# Substitutions in a minibinder against a GDSL esterase/lipase 1-like protein

The target was a GDSL esterase/lipase 1-like protein from Anacardiaceae.

Target sequence: MPDVRERTNEIEVDCVERFMRHATLHNSFLSTVLEQFAHKHPDFKYALFDYYNALRNRTLHPTEYGFKVGNVACCGTGALNGHGCSSTEEPFNLCDDRNEYVFFDGGHTSDRANFQLAELMWRGPKDVTGPHYNVEMLFNL

Starting binder: MDDKEFIKKLKKFLKKFLKELEKELKKKKSLPLPVVSGYDGEEFEVYVFRILIIAGRKKPKNFKIIFV

Predicted starting complex, target first:
């Protein structure tokens, strides 16, 4: 998220790497406990969406996903536009075309990014949503 | 927050999360809404992971995807 990255711009690369490592640990532990829970409860079915990597890929490679800007918000202030969108007390920046941005503001993905993420959750491949089901498969059980 | 402290808080959170999930399975037979899992720790080291978990044996009639 741009607001988190803006806060870490003045901090060493090690803090950013710790953030990324903690996200990976969270997803790994959650994946493990959910699979164990599903074995214990045969009527429990789940889909786990890899939101972290879906967003990271768009942030790092925006043009591959139809965006021009991946790591700077359309609306806000500061180095990454991560703060202050819609402030009535202070000026803020607003980009000309929000559809070219992965992030609308420091805490929110754009509507176009949200549509892509929703499509991935609904019928994405198993390396993006899984390990056994995506949302479409769960609804058709 | 260092890695050891993070892992300790994560394990505690996941244990609590699984207890709540088990209660929902016993109570309703299906989970009609997406479940979002995240961690809210120290203000400057807060990671919010949006994990959509749909547990259900029947199709929910009202379904919303919530992004936070």
């Amino acid at each position: 998220m741009p607001d988190v990255r803006e806060r870490t711009n003045e901090i060493e690369v090690d803090c950013v790497e710790r953030f990324m490592r903690h996200a990976t640990l969270h997803n790994s532990f959650l994946s493990t406990v959910l699979e164990q829970f599903a074995h214990k409860h045969p009527d429990f079915k789940y889909a786990l969406f890899d939101y972290y990597n879906a967003l990271r890929n768009r942030t790092l490679h925006p043009t591959e996903y139809g965006f021009k800007v991946g790591n700077v918000a359309c609306c806000g202030t500061g180095a990454l536009n991560g703060h202050g969108c819609s402030s009535t007390e202070e000026p803020f920046n607003l980009c000309d075309d929000r559809n070219e941005y992965v992030f609308f503001d420091g805490g929110h993905t754009s509507d176009r990014a949200n549509f892509q993420l929703a499509e991935l959750m609904w019928r994405g491949p198993k390396d993006v949503t899984g390990p056994h089901y995506n949302v479409e498969m769960l609804f058709n059980l | 927050m260092d890695d050891k402290e993070f892992i300790k808080k994560l394990k505690k959170f996941l244990k609590k999360f699984l207890k709540e999930l088990e209660k929902e399975l016993k109570k309703k037979k299906s989970l009609p809404l997406p479940v979002v899992s995240g961690y809210d720790g120290e203000e400057f080291e807060v990671y919010v992971f949006r994990i959509l978990i749909i547990a259900g044996r029947k199709k929910p009639k009202n379904f919303k995807i919530i992004f936070v």

All structures and binding outcomes reported here were computed, not measured.

## Pro32→Lys + Pro34→Ala + Glu43→Asp

Binder Pro32, Pro34 and Glu43 had no stable target contacts. Computed against the starting design, their replacement was positive for binding, and this variant became the baseline for further substitutions. The binder shifted, Lys32 hydrogen-bonded to the backbone of target Leu141, and binder Leu31 paired with target Asp43. Proline lacks an amide hydrogen, so removing two from the first strand may have eased backbone pairing, although no substitution was isolated.

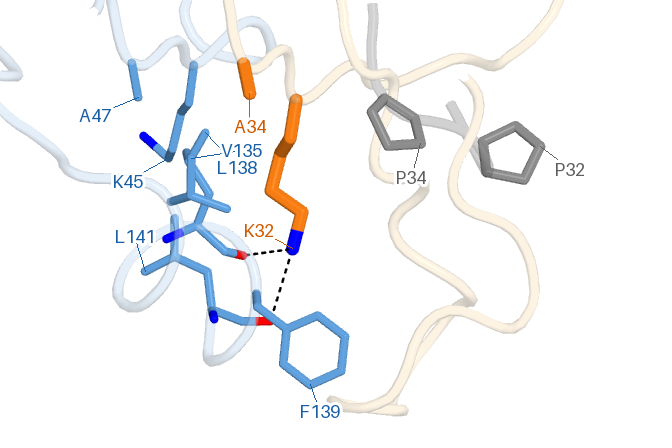
Pro32→Lys and Pro34→Ala (old side chains gray, overlaid on the new pose; new ones orange) near target Ala47 and Leu141 (blue). Only one of the repeated predictions is pictured each time, with dashes for its possible hydrogen bonds; the text goes by what most predictions agree on, which may be fewer bonds.

## Lys11→Glu + Leu14→Thr + Lys32→Glu

In the binder's helix, Lys11 touched target Phe29, and Leu14 touched Phe29, Leu30 and Val33; the strand's Lys32 met target Leu141. With these substitutions, predicted association deteriorated sharply. The pose moved, Thr14 lost Leu30, and Glu32 lost Leu141. Small, polar threonine probably covered the hydrophobic patch poorly, though all three changes may have contributed.

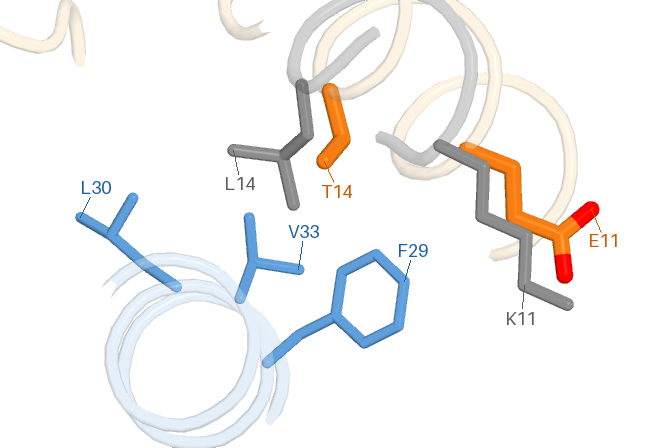
Leu14→Thr and Lys11→Glu beside target Phe29, Leu30 and Val33.

## Ser30→Asp

Binder loop residue Ser30 rested against target Asp43. In the Ser30→Asp variant, the modelled hold on the target was essentially unchanged. Asp30 only grazed Asp43, and binder Lys32 lost its hydrogen bond, suggesting that neither interaction was critical.

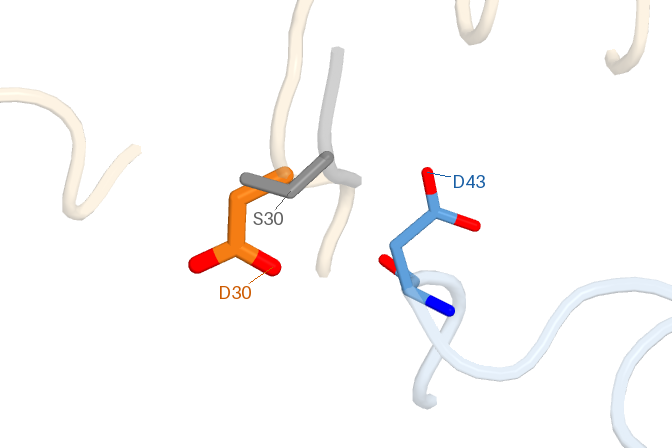
Ser30→Asp beside target Asp43.

## Asp2→Ala + Lys11→Ala + Leu31→Phe

Binder Asp2 grazed target His22, Lys11 touched Phe29, and Leu31 lay against Phe44 while pairing with the backbone of Asp43 and Lys45. With the substitutions in place, predicted binding fell. Ala11 left Phe29, and Phe31 lost the bond to Asp43, perhaps because its ring distorted the strand's end.

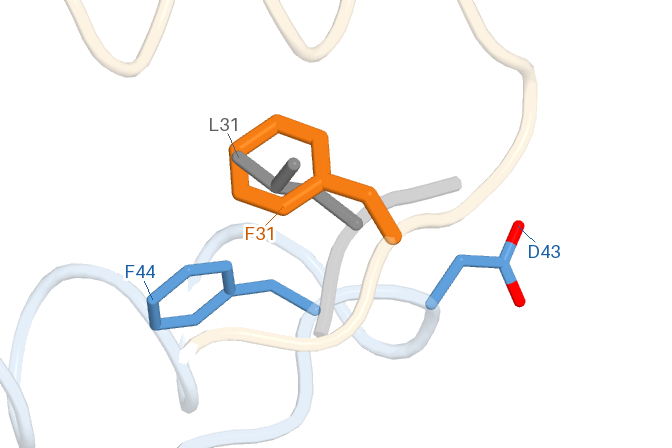
Leu31→Phe beside target Asp43 and Phe44.

## Met1→Ala + Phe6→Leu + Val46→Ala

The backbone of binder Met1 bonded to target Arg18, Phe6 contacted His22 and Leu25, and Val46 brushed His26. The computed outcome was about level with the baseline. The pose shifted and neither alanine engaged the target, but Leu6 kept both partners, so an aromatic ring seemed unnecessary there.

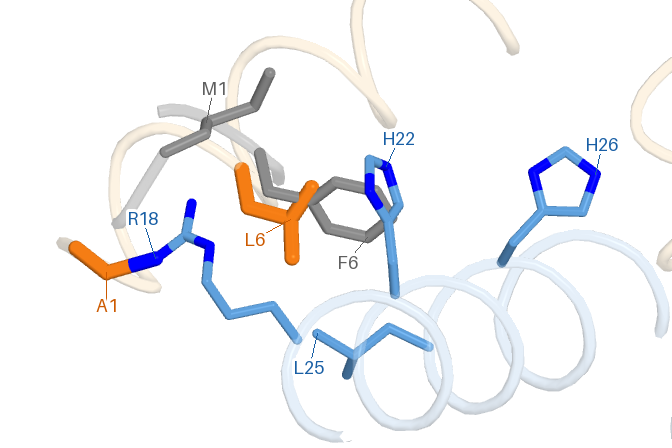
Phe6→Leu and Met1→Ala near target Arg18, His22 and Leu25.

## Asp2→Leu + Tyr47→Asp

Binder Asp2 lightly touched target His22, while Tyr47, in the second strand, had no lasting partner. With this pair replaced, predicted association improved, giving a new baseline. Leu2 remained peripheral, whereas Asp47 met target Asn114, and binder Val48, Ile51 and Phe63 gained target Met121, Ala118 and Leu138, respectively. A shorter residue at 47 may have let this region settle closer, but it was not tested alone.

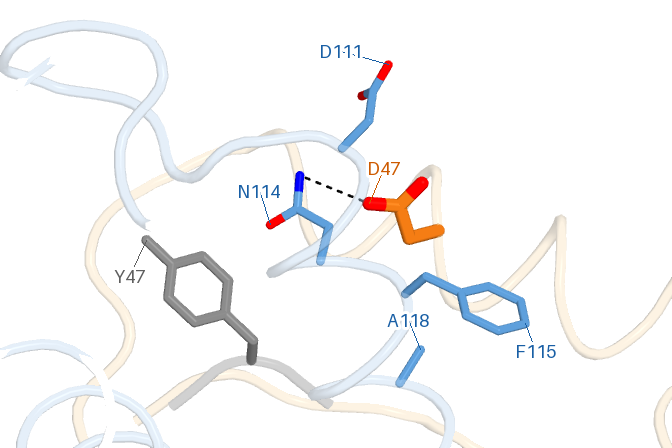
Tyr47→Asp near target Asp111 and Asn114, with the old binder overlaid on the new pose.

## Asp3→Asn

Binder Asp3 formed a salt bridge with target Arg21 and a hydrogen bond with His22. In the Asp3→Asn variant, the predicted hold was much the same. Neutral Asn3 kept only the hydrogen bond, implying that the salt bridge added little.

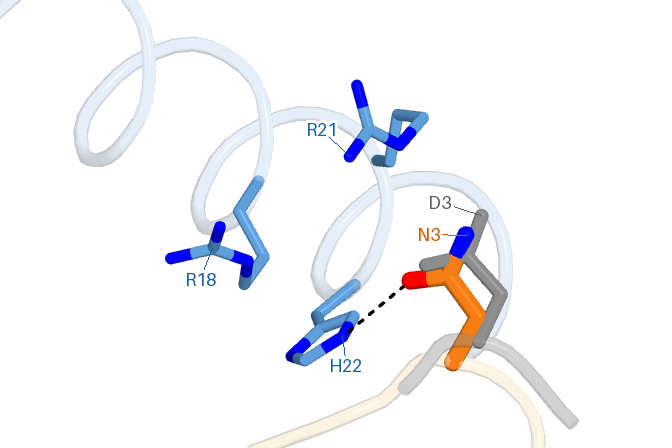
Asp3→Asn beside target Arg21 and His22.

## Leu33→Lys + Val35→Tyr + Arg50→Gln

Binder Leu33 and Val35 paired with the target strand at Lys45, Ala47 and Phe49 and covered Phe44, Leu34 and Leu48; binder Arg50 was unengaged. With all three replaced, modelled binding fell. Lys33 and Tyr35 lost contact as the binder moved, although Gln50 reached target Asn27, Leu30, Leu48 and Phe49. Charge and bulk probably fitted badly into this hydrophobic seam.

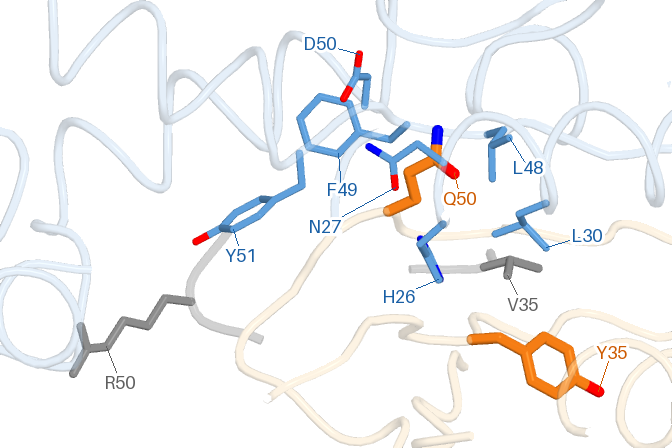
Arg50→Gln and Val35→Tyr near target Leu48 and Phe49, with the old binder overlaid on the new pose.

## Ser37→Val

Binder Ser37 hydrogen-bonded to target Asn27 and paired with the backbone of Phe49, Tyr51 and Tyr52. Computed against the baseline, Ser37→Val was strongly negative for binding. Valine retained the backbone pairing and touched target Asn27, Leu30 and Leu48, but the side-chain hydrogen bond disappeared and the pose shifted. The site apparently needed a small hydroxyl-bearing residue more than extra hydrophobic contact.

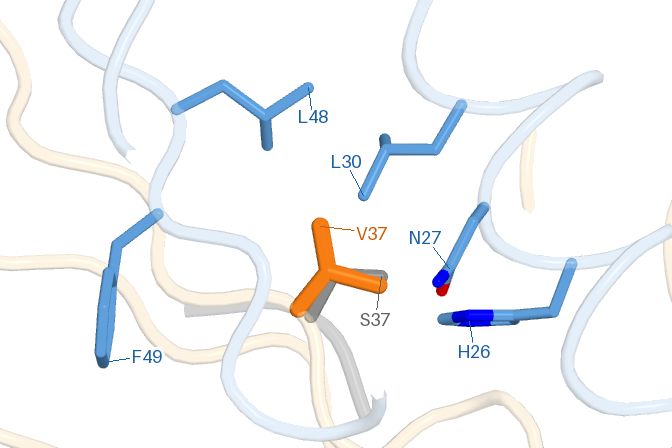
Ser37→Val among target Asn27, Leu30 and Leu48.

## Leu31→His + Asp43→Ala + Phe63→Tyr

Binder Leu31 engaged target Asp43, Phe44 and Lys45, and Phe63 covered Val135, Leu138 and Phe139. The binder's own Asp43 skimmed target His108, Thr109 and Asn114. With these substitutions, predicted association deteriorated. His31 lost the Phe44 contact and the bond to target Asp43, while Ala43 and Tyr63 disengaged. Added polarity at two hydrophobic sites was a plausible cause.

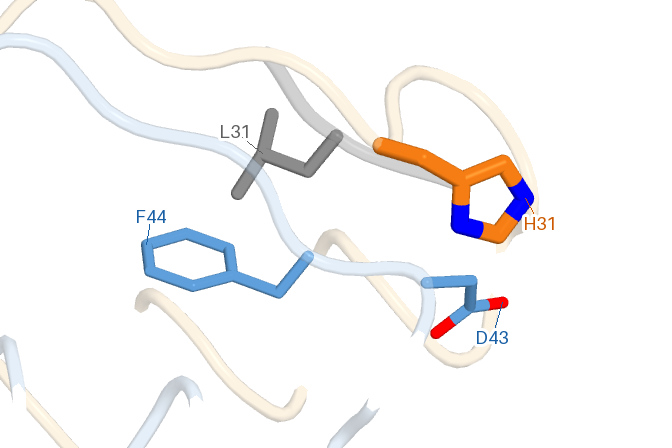
Leu31→His beside target Asp43 and Phe44.

## Lys59→Pro

Binder loop residue Lys59 scarcely reached target Phe139. In the Lys59→Pro variant, the predicted hold was stronger, and the substitution was carried forward. Proline sat against the aromatic ring, probably supplying a compact nonpolar surface while stiffening the loop.

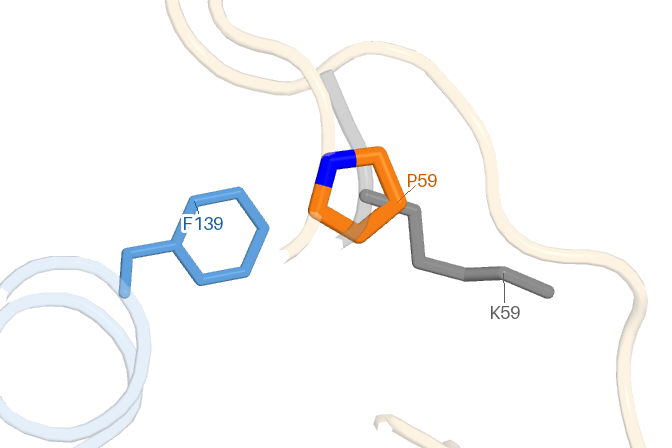
Lys59→Pro beside target Phe139.

## Phe6→Tyr + Lys11→Tyr

Binder Phe6 contacted target His22 and Leu25, and Lys11 contacted Phe29. With both tyrosines in place, computed binding stayed roughly level. Tyr6 added a hydrogen bond to the His22 backbone, while Tyr11 left Phe29. These effects may have been minor or may have cancelled.

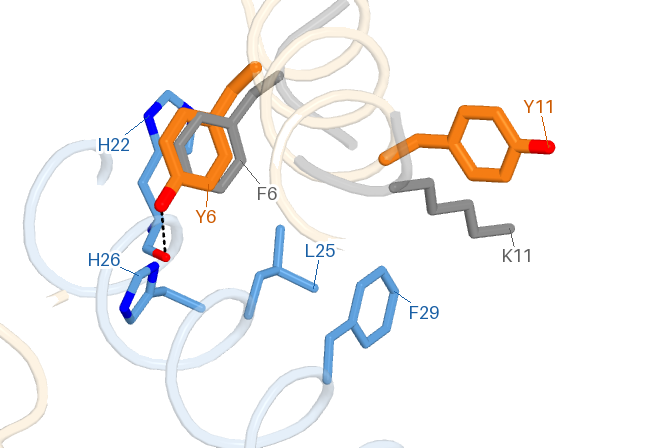
Phe6→Tyr and Lys11→Tyr near target His22, Leu25 and Phe29.

## Leu33→Ala + Pro59→Ser

Binder Leu33 and Pro59 lay against target Phe44 and Phe139, respectively. Relative to the baseline, the computed outcome was negative for binding. Ala33 preserved its contact and strand pairing, but Ser59 hardly reached Phe139, and binder Arg57 lost target Phe139 and Asn140. This pointed to a loosened loop, without excluding a cost from the smaller Ala33.

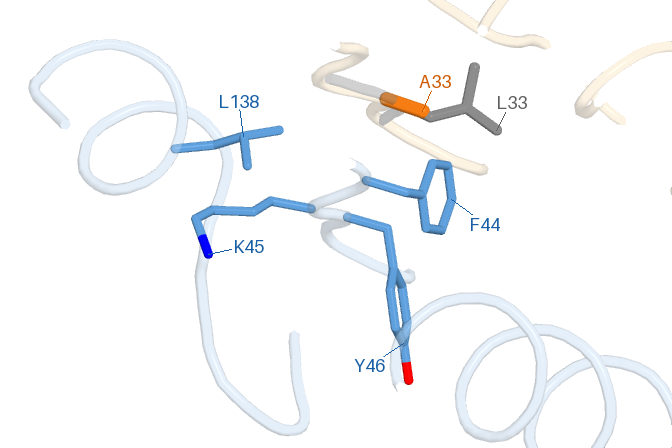
Leu33→Ala near target Phe44 and Lys45.

## Phe17→Leu + Leu25→Met

On the binder's helix, Phe17 touched target Leu34, and Leu25 touched Phe37, His41 and Asp43. With these substitutions, modelled association seemed to hold. Leu17 merely brushed target Leu30, while Met25 added Phe44 and binder Glu22 gained polar bonds to Lys40 and His41, possibly compensating.

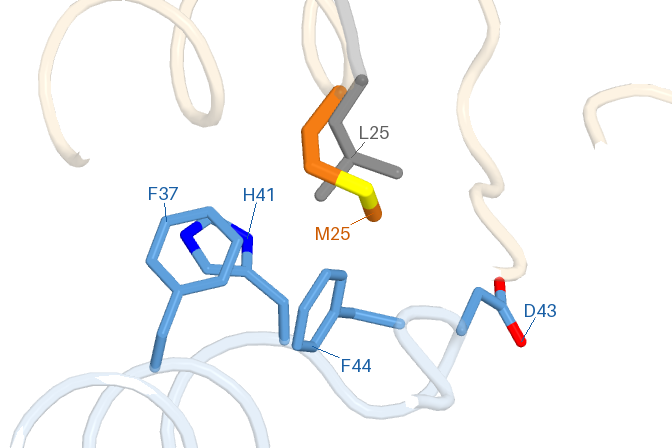
Leu25→Met among target Phe37, His41, Asp43 and Phe44.

## Asp3→Leu + Gly38→Ser

Binder Asp3 bonded to target Arg21 and His22, and loop residue Gly38 grazed Tyr51 and Tyr52. In this variant, the predicted hold was about unchanged. Leu3 touched Arg21 without either polar bond, and Ser38 rested on Tyr51, again suggesting a tolerant position 3.

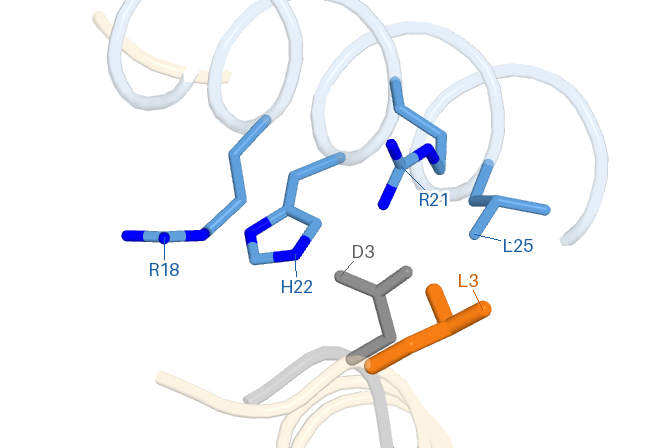
Asp3→Leu beside target Arg21 and His22.

## Phe6→Tyr + Lys29→Pro + Pro59→Leu

Binder Phe6 contacted target His22 and Leu25, Lys29 skimmed Asp43, and Pro59 met Phe139. With the three substitutions in place, predicted binding fell. Those contacts persisted and Tyr6 again bonded to His22, so contacts did not explain the decline. Adding one loop proline and removing another may have altered backbone preferences unfavorably.

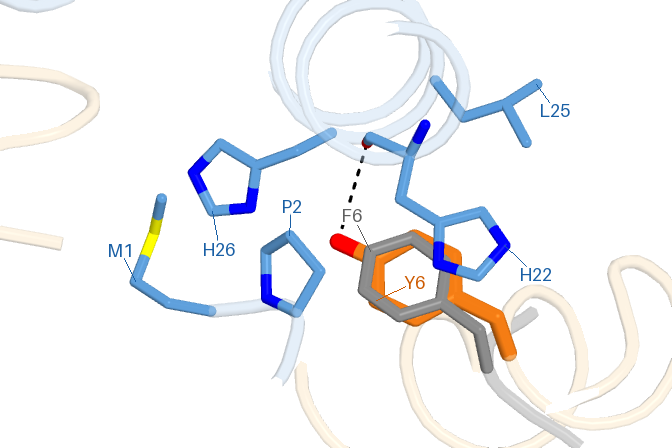
Phe6→Tyr near target His22, Leu25 and His26.

## Lys11→Pro + Leu25→Val

Binder Lys11 touched target Phe29, and Leu25 touched Phe37, His41 and Asp43. Computed against the baseline, this pair was negative for binding. Pro11 kept Phe29 and Val25 lost Asp43, while binder Asp3 lost its polar bonds and Phe6 moved from target His22 to Phe29, Thr32 and Val33. That rearrangement suggested that proline had distorted the helix.

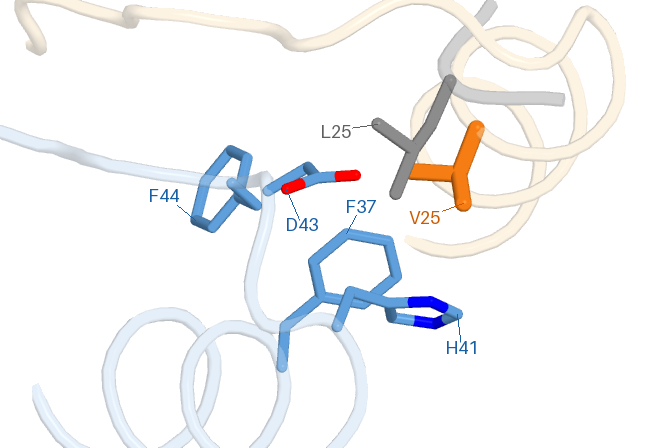
Leu25→Val near target Phe37, His41 and Asp43.

## The final design and the target's preferences

The best design carried Asp2→Leu + Pro32→Lys + Pro34→Ala + Glu43→Asp + Tyr47→Asp + Lys59→Pro. It was predicted to bind far better than the starting binder, with a confidently modelled interface.

Final binder: MLDKEFIKKLKKFLKKFLKELEKELKKKKSLKLAVVSGYDGEDFEVDVFRILIIAGRKPPKNFKIIFV

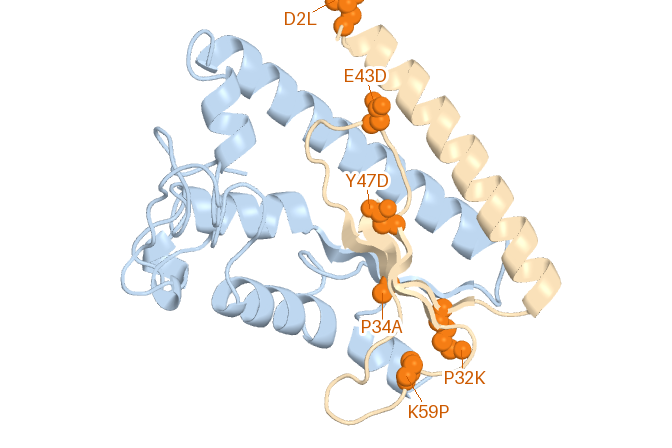
The final complex, with the target pale blue, the binder pale orange and substituted side chains as orange spheres.

The predictions favored a binder strand, residues 31–37, paired with the target backbone from Asp43 to Tyr52. It did best without prolines, with aliphatic residues at 31, 33 and 35, and with small, polar Ser37 bonding to target His26 and Asn27. Alongside it, hydrophobic helix residues at 6, 7, 10, 14, 17, 18, 21 and 25 covered the target face bearing Leu25, Phe29, Val33 and Phe37. Binder Pro59, Pro60 and Phe63 supplied nonpolar surfaces around target Phe139, while binder positions 3, 6 and 30 tolerated change.

The clearest substitution to avoid was Ser37→Val. On evidence from combined substitutions, the predictions also disfavored polar residues at binder positions 14 and 63, charge or aromatic bulk at 31, 33 and 35, proline within the helix, and loss of Pro59.